Target, deoxyribose-phosphate aldolase from Agaricales: MIKLKLGRVISDNTKPLTALSLLSGPDQQVAQAIDHTLLAPDATPDQIEAVCDEALKHGFKAVCVHGWHIPRVAKRLKGSKTVPCAVIGFPQGAGKSSAKAFEAAEAVRDGAAEVDMVINLGALKAGDFATVYNDIAAVVKAAAPADVKVILETVFLSDAQKVAGAYIAAEAGAAWVKTCTGFAGGGASAADVRLMWKTVRDRGVQVKASAGIRTFEKCKEMFDAGAGRIGT

Starting design, a 76-residue minibinder: VREFRDDSEEGLRRYAREIRRELERLVEELGDFDAAEEFLFEMFREVIRLIQRNGLTERLRRLYEFLLEEYRRYFQ

Predicted starting complex, target first:
Amino acid sequence: MIKLKLGRVISDNTKPLTALSLLSGPDQQVAQAIDHTLLAPDATPDQIEAVCDEALKHGFKAVCVHGWHIPRVAKRLKGSKTVPCAVIGFPQGAGKSSAKAFEAAEAVRDGAAEVDMVINLGALKAGDFATVYNDIAAVVKAAAPADVKVILETVFLSDAQKVAGAYIAAEAGAAWVKTCTGFAGGGASAADVRLMWKTVRDRGVQVKASAGIRTFEKCKEMFDAGAGRIGT
Amino acid sequence: VREFRDDSEEGLRRYAREIRRELERLVEELGDFDAAEEFLFEMFREVIRLIQRNGLTERLRRLYEFLLEEYRRYFQ
């Protein structure tokens, strides 16, 4: 945590990061927090290459794709500051933990620096928190040293379940908690981002806001609520 | 506040009263909303750990919902 030596770090009593505090200028500040995303099931290699080219041109933080595309993305991004990110168990989250762990390990072997897994929603809604924890922990172990983001799919959750999901993700070793897949009909809300941030800030875990964020004003709203990353 | 034991209705009610009293002290007597919010999130974390270890019992479910109600009362 960069601020620990000189003052407060994000996990203690620090304020949420804003787009202006991340970069040297408004457009560059936003770009460095963007995960550029193509998750259409019919995405072609040419479309994936175009997403990589856009990410390199604009200095985006990551390119987020399904695992089959990761070798291509890793090759295209090699030598740049933009990192490959793979989704895991996406978008349903209902697969077995061993399958998610294998998928994550494979993506990391292929060059993913980050993985975005979907939480086991059925277990979370049932209050089977041990299963939720073990599922995330298995992916964290399998993906190491790559960072794991856990998608809560907030559209399906009560506030209590958002808090539980975010907390358990932090306890299991996730580096990020993320709002939505974008595939369930909902989008990010500032209220959800703020609730998630308050839940995990004491552990230095950050929040990614995703789905329905298409303007600078919406991005700023998410950063002000505590997001450190945006998925578009 | 001491660790909750899921062994009686009276234990549950006592624990909930202790939490509410501490929130009232932090908010109404001291005006320290940041400390009250952090206390409440510590209580969330403790109850989540209990559910994780012991499974979701009816008393733990009600305690968790009580914490959410207290959160909404002061912070939403």

The site is largely helical, with a hydrophobic stretch (target Phe129, Ala160, Val163, Ala164, Tyr167 and Ile168) and charged residues such as Asp159, Lys198 and Asp202. The binder meets it mainly through helices 2 and 3. Below, residues numbered above 100 belong to the target and the rest to the binder. All structures and binding outcomes here are computed, not measured.

## Trial 1

Problem: How does the starting design respond to Ile48Thr/Ile51Met in helix 2?

Solution: The modelled interaction gets much weaker, and no reliable pose emerges. Originally both isoleucines touch target Phe129, and Ile48 also reaches Ala164, Tyr167 and Ile168. Small, polar threonine probably suits this patch poorly, although neither substitution is tested alone.

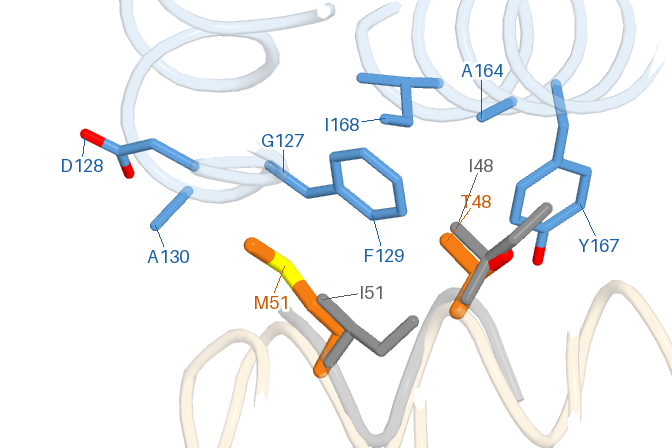
Ile48Thr/Ile51Met overlaid on the earlier pose, with old side chains gray, new ones orange, and target residues, including Phe129, Tyr167 and Ile168, blue. Only one of the repeated predictions is pictured each time, with dashes for its possible hydrogen bonds; only those that persist from model to model count as bonds in the text.

## Trial 2

Problem: What does Gln52Arg, in helix 2, do to the starting design?

Solution: It is favored by the calculation and becomes the current lead. Arginine keeps glutamine's contacts with target Phe129 and Tyr133, adds Ala130 and forms a salt bridge with Glu171. Its long stem and positive tip appear well matched to a nonpolar surface with an acid nearby.

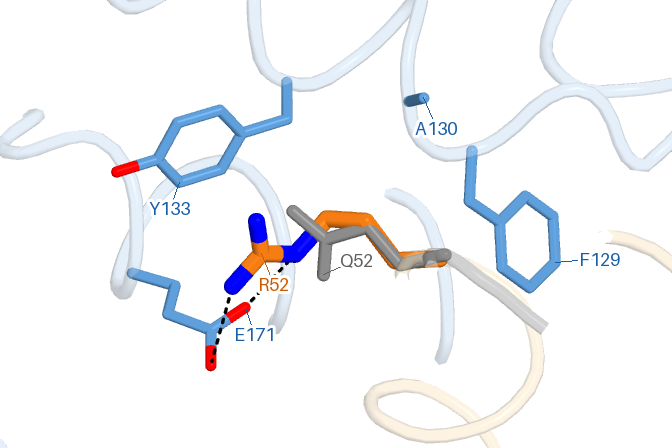
Gln52Arg with target Phe129, Ala130, Tyr133 and Glu171.

## Trial 3

Problem: What follows from Ile48Lys/Arg49Lys in helix 2 of the current lead?

Solution: The calculation strongly disfavors the pair and cannot place the binder with confidence. In the lead, Ile48 lies in the hydrophobic patch and Arg49 hydrogen-bonds to target Tyr167. Burying a charge at 48 is a plausible cause, but losing Arg49 may also matter.

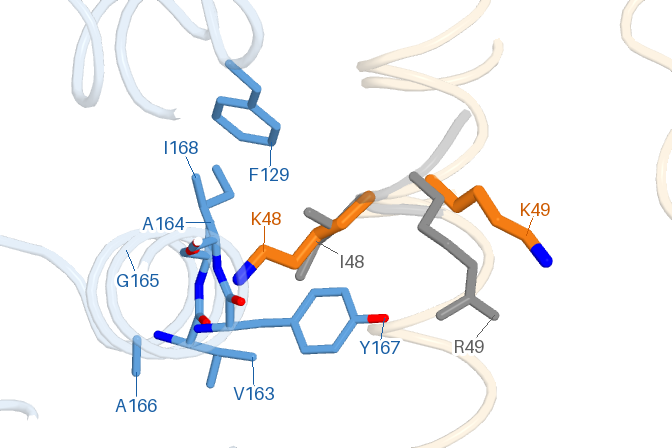
Ile48Lys/Arg49Lys overlaid on the earlier pose, near target Phe129, Val163, Tyr167 and Ile168.

## Trial 4

Problem: Tyr64Phe removes a hydroxyl from helix 3. What is the effect?

Solution: The modelled interaction is about as strong as before, and the lead keeps tyrosine. Phenylalanine gives up a hydrogen bond to the backbone of target Ala160, but still touches that residue and adds Val163 and Ala164. Binder Arg72 also gains a salt bridge with Asp159, so gains and losses may cancel.

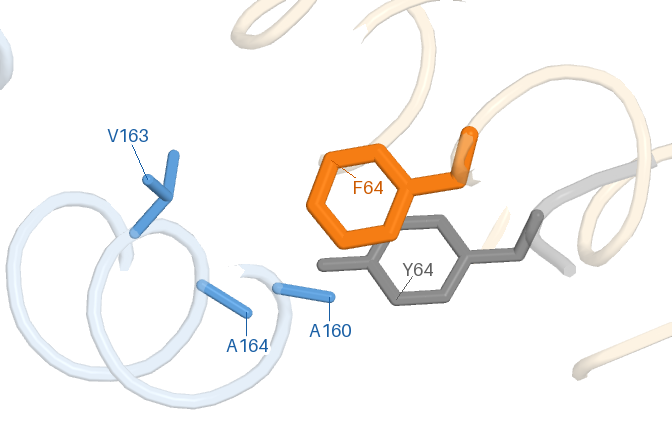
Tyr64Phe with target Ala160, Val163 and Ala164.

## Trial 5

Problem: How does Phe44Met, in helix 2, fare?

Solution: The modelled interaction gets much stronger, making this the current lead. Either side chain contacts target Val163, but the pose shifts, bringing binder Tyr64 against Ala164 and Leu68 against Asp159. Flexible methionine may let the helices settle better than a rigid ring does.

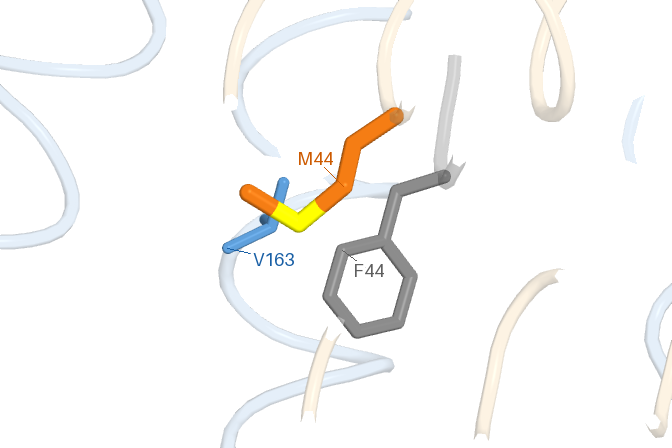
Phe44Met beside target Val163.

## Trial 6

Problem: What happens when Ile51Tyr puts a ring on helix 2?

Solution: The substitution is heavily disfavored by the calculation, so Ile51 stays. Tyrosine still touches target Phe129, but binder Arg52 loses Ala130, and Tyr64 loses its hydrogen bond and packing with Ala164. The larger side chain may hold the binder away from the surface.

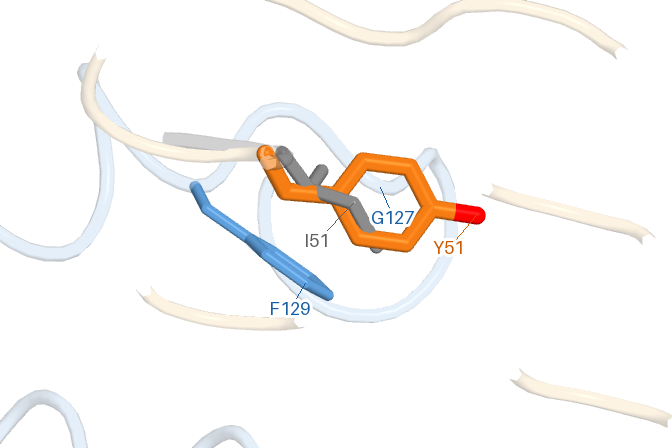
Ile51Tyr with target Gly127 and Phe129.

## Trial 7

Problem: With Met44 in place, what does Tyr64Phe do?

Solution: The calculation has no clear preference, and the lead stands. Hydrogen bonds to the backbone of target Ala160 and Ala164 give way to added contact with Val163. Binder Arg72 gains a salt bridge with Asp159 while Tyr71 leaves Leu195, apparently another even trade.

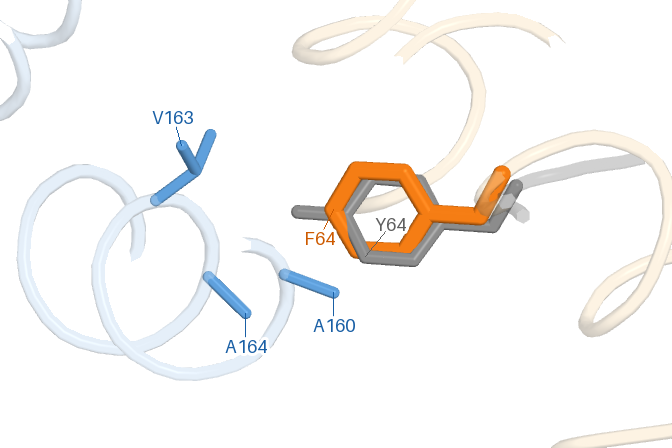
Tyr64Phe beside target Ala160, Val163 and Ala164.

## Trial 8

Problem: How does Phe41Gln, in helix 2, compare with the current lead?

Solution: Its modelled interaction is far weaker, and it is dropped. Phenylalanine rests against target Leu195, Lys198 and Thr199, whereas glutamine only hydrogen-bonds to the Lys198 backbone. The pose shifts, and binder Glu38 loses its salt bridge with Arg201. The polar bond seems a poor replacement for the ring's broad nonpolar face.

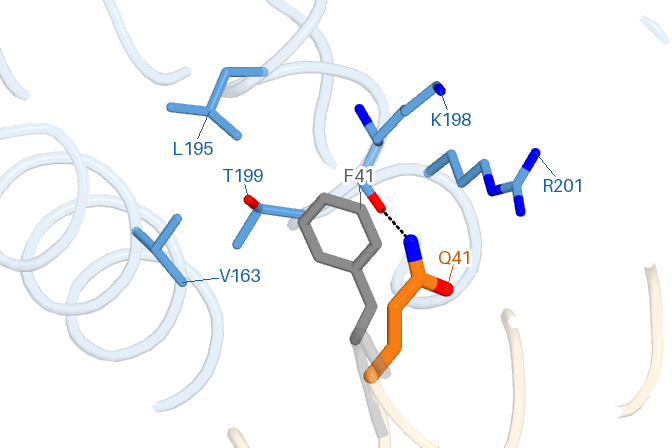
Phe41Gln with target Leu195, Lys198, Thr199 and Arg201.

## Trial 9

Problem: Ala16Met/Leu68Met changes helices 1 and 3. What results?

Solution: The calculation favors the pair, which joins the current lead. Position 16 has no lasting target contact before or after, and Met68 touches target Asp159 and Ala160 as leucine does. The pose shifts and binder Tyr64 loses its packing against Ala164. These contacts do not explain the gain, and neither substitution can be credited alone.

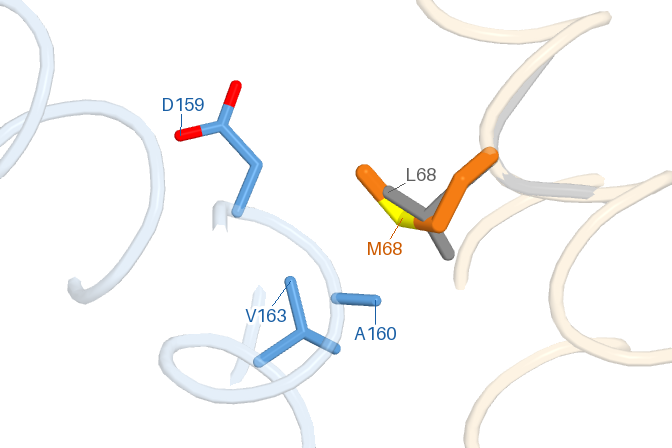
Leu68Met with target Asp159, Ala160 and Val163.

## Trial 10

Problem: What comes of Glu37Arg/Tyr64Met, in helices 2 and 3?

Solution: The modelled interaction weakens sharply, leaving no dependable pose, and neither is kept. In the lead, Glu37 forms a salt bridge with target Lys198, which arginine would be expected to repel. Methionine also lacks the ring and hydroxyl that Tyr64 presents to Ala160 and Ala164. Either change could be responsible.

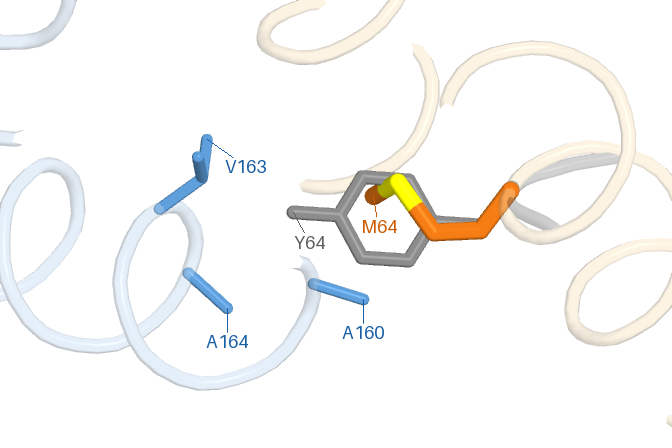
Tyr64Met overlaid on the earlier pose, near target Ala160, Val163 and Ala164.

## Trial 11

Problem: How does Arg52Pro/Gln76Glu, in helix 2 and at the C-terminus, fare?

Solution: Strongly disfavored by the calculation, this variant has no trustworthy pose and is set aside. Proline cannot make arginine's salt bridge with target Glu171 and may distort the helix. Gln76 only grazes Asp159, so position 52 is the likelier cause, though glutamate could add repulsion.

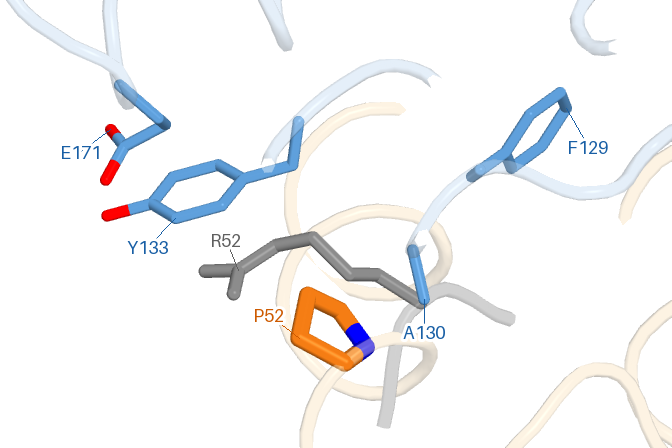
Arg52Pro with target Phe129, Ala130, Tyr133 and Glu171.

## Trial 12

Problem: What does Phe41Gln do now that the lead carries Met16 and Met68?

Solution: Again the modelled interaction gets much weaker, and Phe41 remains. A hydrogen bond to the target Lys198 backbone replaces the ring's packing, while binder Glu38 loses Arg201 and Met44 loses Val163. The ring may therefore help seat its neighbors.

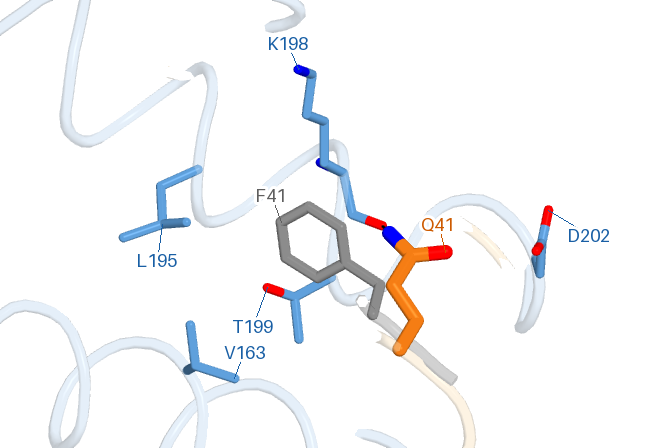
Phe41Gln with target Val163, Leu195, Lys198 and Thr199.

## Trial 13

Problem: How does Tyr64Phe behave in this same lead?

Solution: The modelled interaction is essentially unchanged, so tyrosine stays. Hydrogen bonds to the backbone of target Ala160 and Ala164 disappear, while the ring now lies against Ala164 as well as Ala160. Nonpolar contact seems to compensate for the hydroxyl.

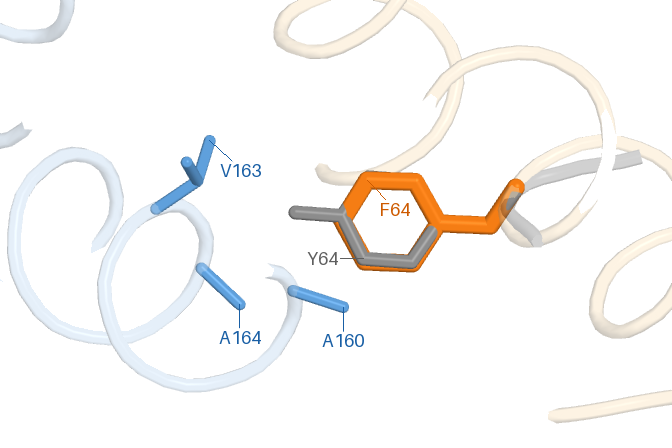
Tyr64Phe near target Ala160, Val163 and Ala164.

## Trial 14

Problem: What is the effect of Phe41Tyr/Gln76Ile?

Solution: The pair is disfavored by the calculation and is not carried forward. Tyr41 retains target Lys198 and Thr199 and hydrogen-bonds to the latter, but loses Leu195. Ile76 merely brushes Asp159 and Leu195. Binder Glu38 and Met44 lose their contacts, although Arg72 gains a salt bridge. The hydroxyl may displace the ring, but its effect is not isolated.

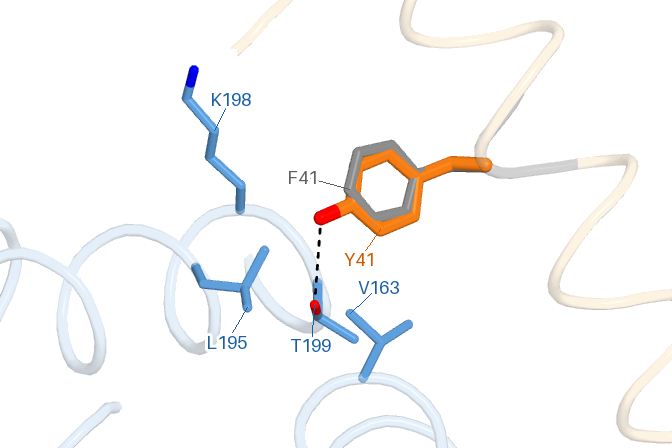
Phe41Tyr, with the old binder overlaid on the new pose, near target Val163, Leu195, Lys198 and Thr199.

## Trial 15

Problem: How does Phe41His compare with the current lead?

Solution: The modelled interaction gets weaker, and the lead is retained. Histidine touches target Lys198 and Thr199 but misses Leu195, and binder Arg45 loses its hydrogen bonds to the Lys198 and Thr199 backbone. A smaller, more polar ring probably covers this surface less well.

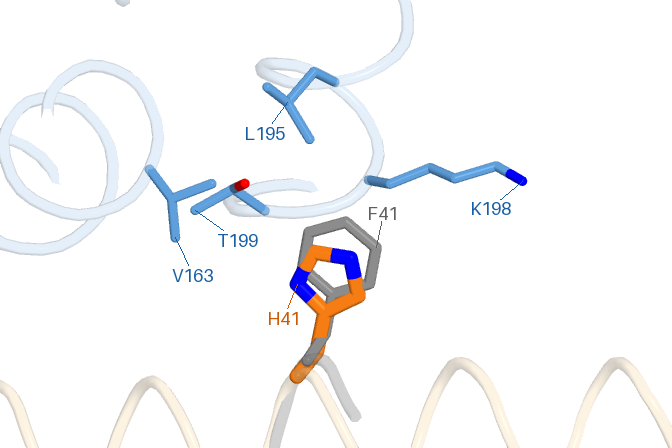
Phe41His with target Val163, Leu195, Lys198 and Thr199.

## What the target wants

The best design carries Ala16Met/Phe44Met/Gln52Arg/Leu68Met, and its modelled interaction is much stronger than the starting design's.

Final sequence: VREFRDDSEEGLRRYMREIRRELERLVEELGDFDAAEEFLFEMMREVIRLIRRNGLTERLRRLYEFLMEEYRRYFQ

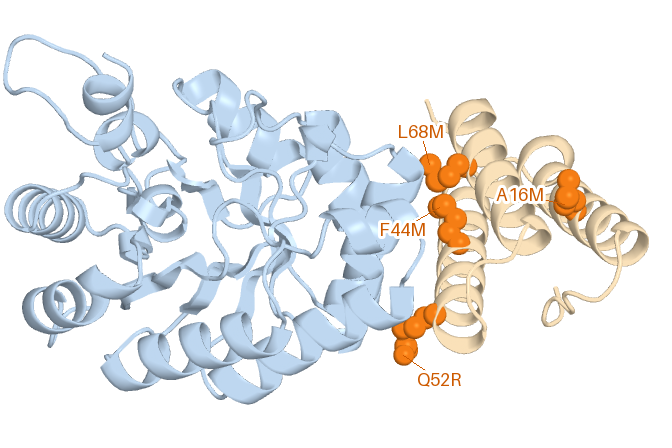
The final complex, with the target pale blue, the binder pale orange and side chains that differ from the start as orange spheres.

The predictions favor a hydrophobic face on binder helix 2: phenylalanine at 41 reaching target Leu195, flexible methionine at 44 against Val163, and isoleucines at 48 and 51 by Phe129. Arginine is favored at 52, where it pairs with target Glu171. Binder Glu37, Glu38 and Arg45 make further modelled salt bridges with Lys198, Arg201 and Asp202, respectively. On helix 3, position 64 accepts tyrosine or phenylalanine, and Met68 is favored in combination with Met16.

The predictions argue against glutamine or histidine at 41 and tyrosine at 51. With less certainty, because these come in pairs, they also disfavor tyrosine at 41, polar or charged residues at 48, proline at 52, and charge reversal at 37 together with loss of the ring at 64.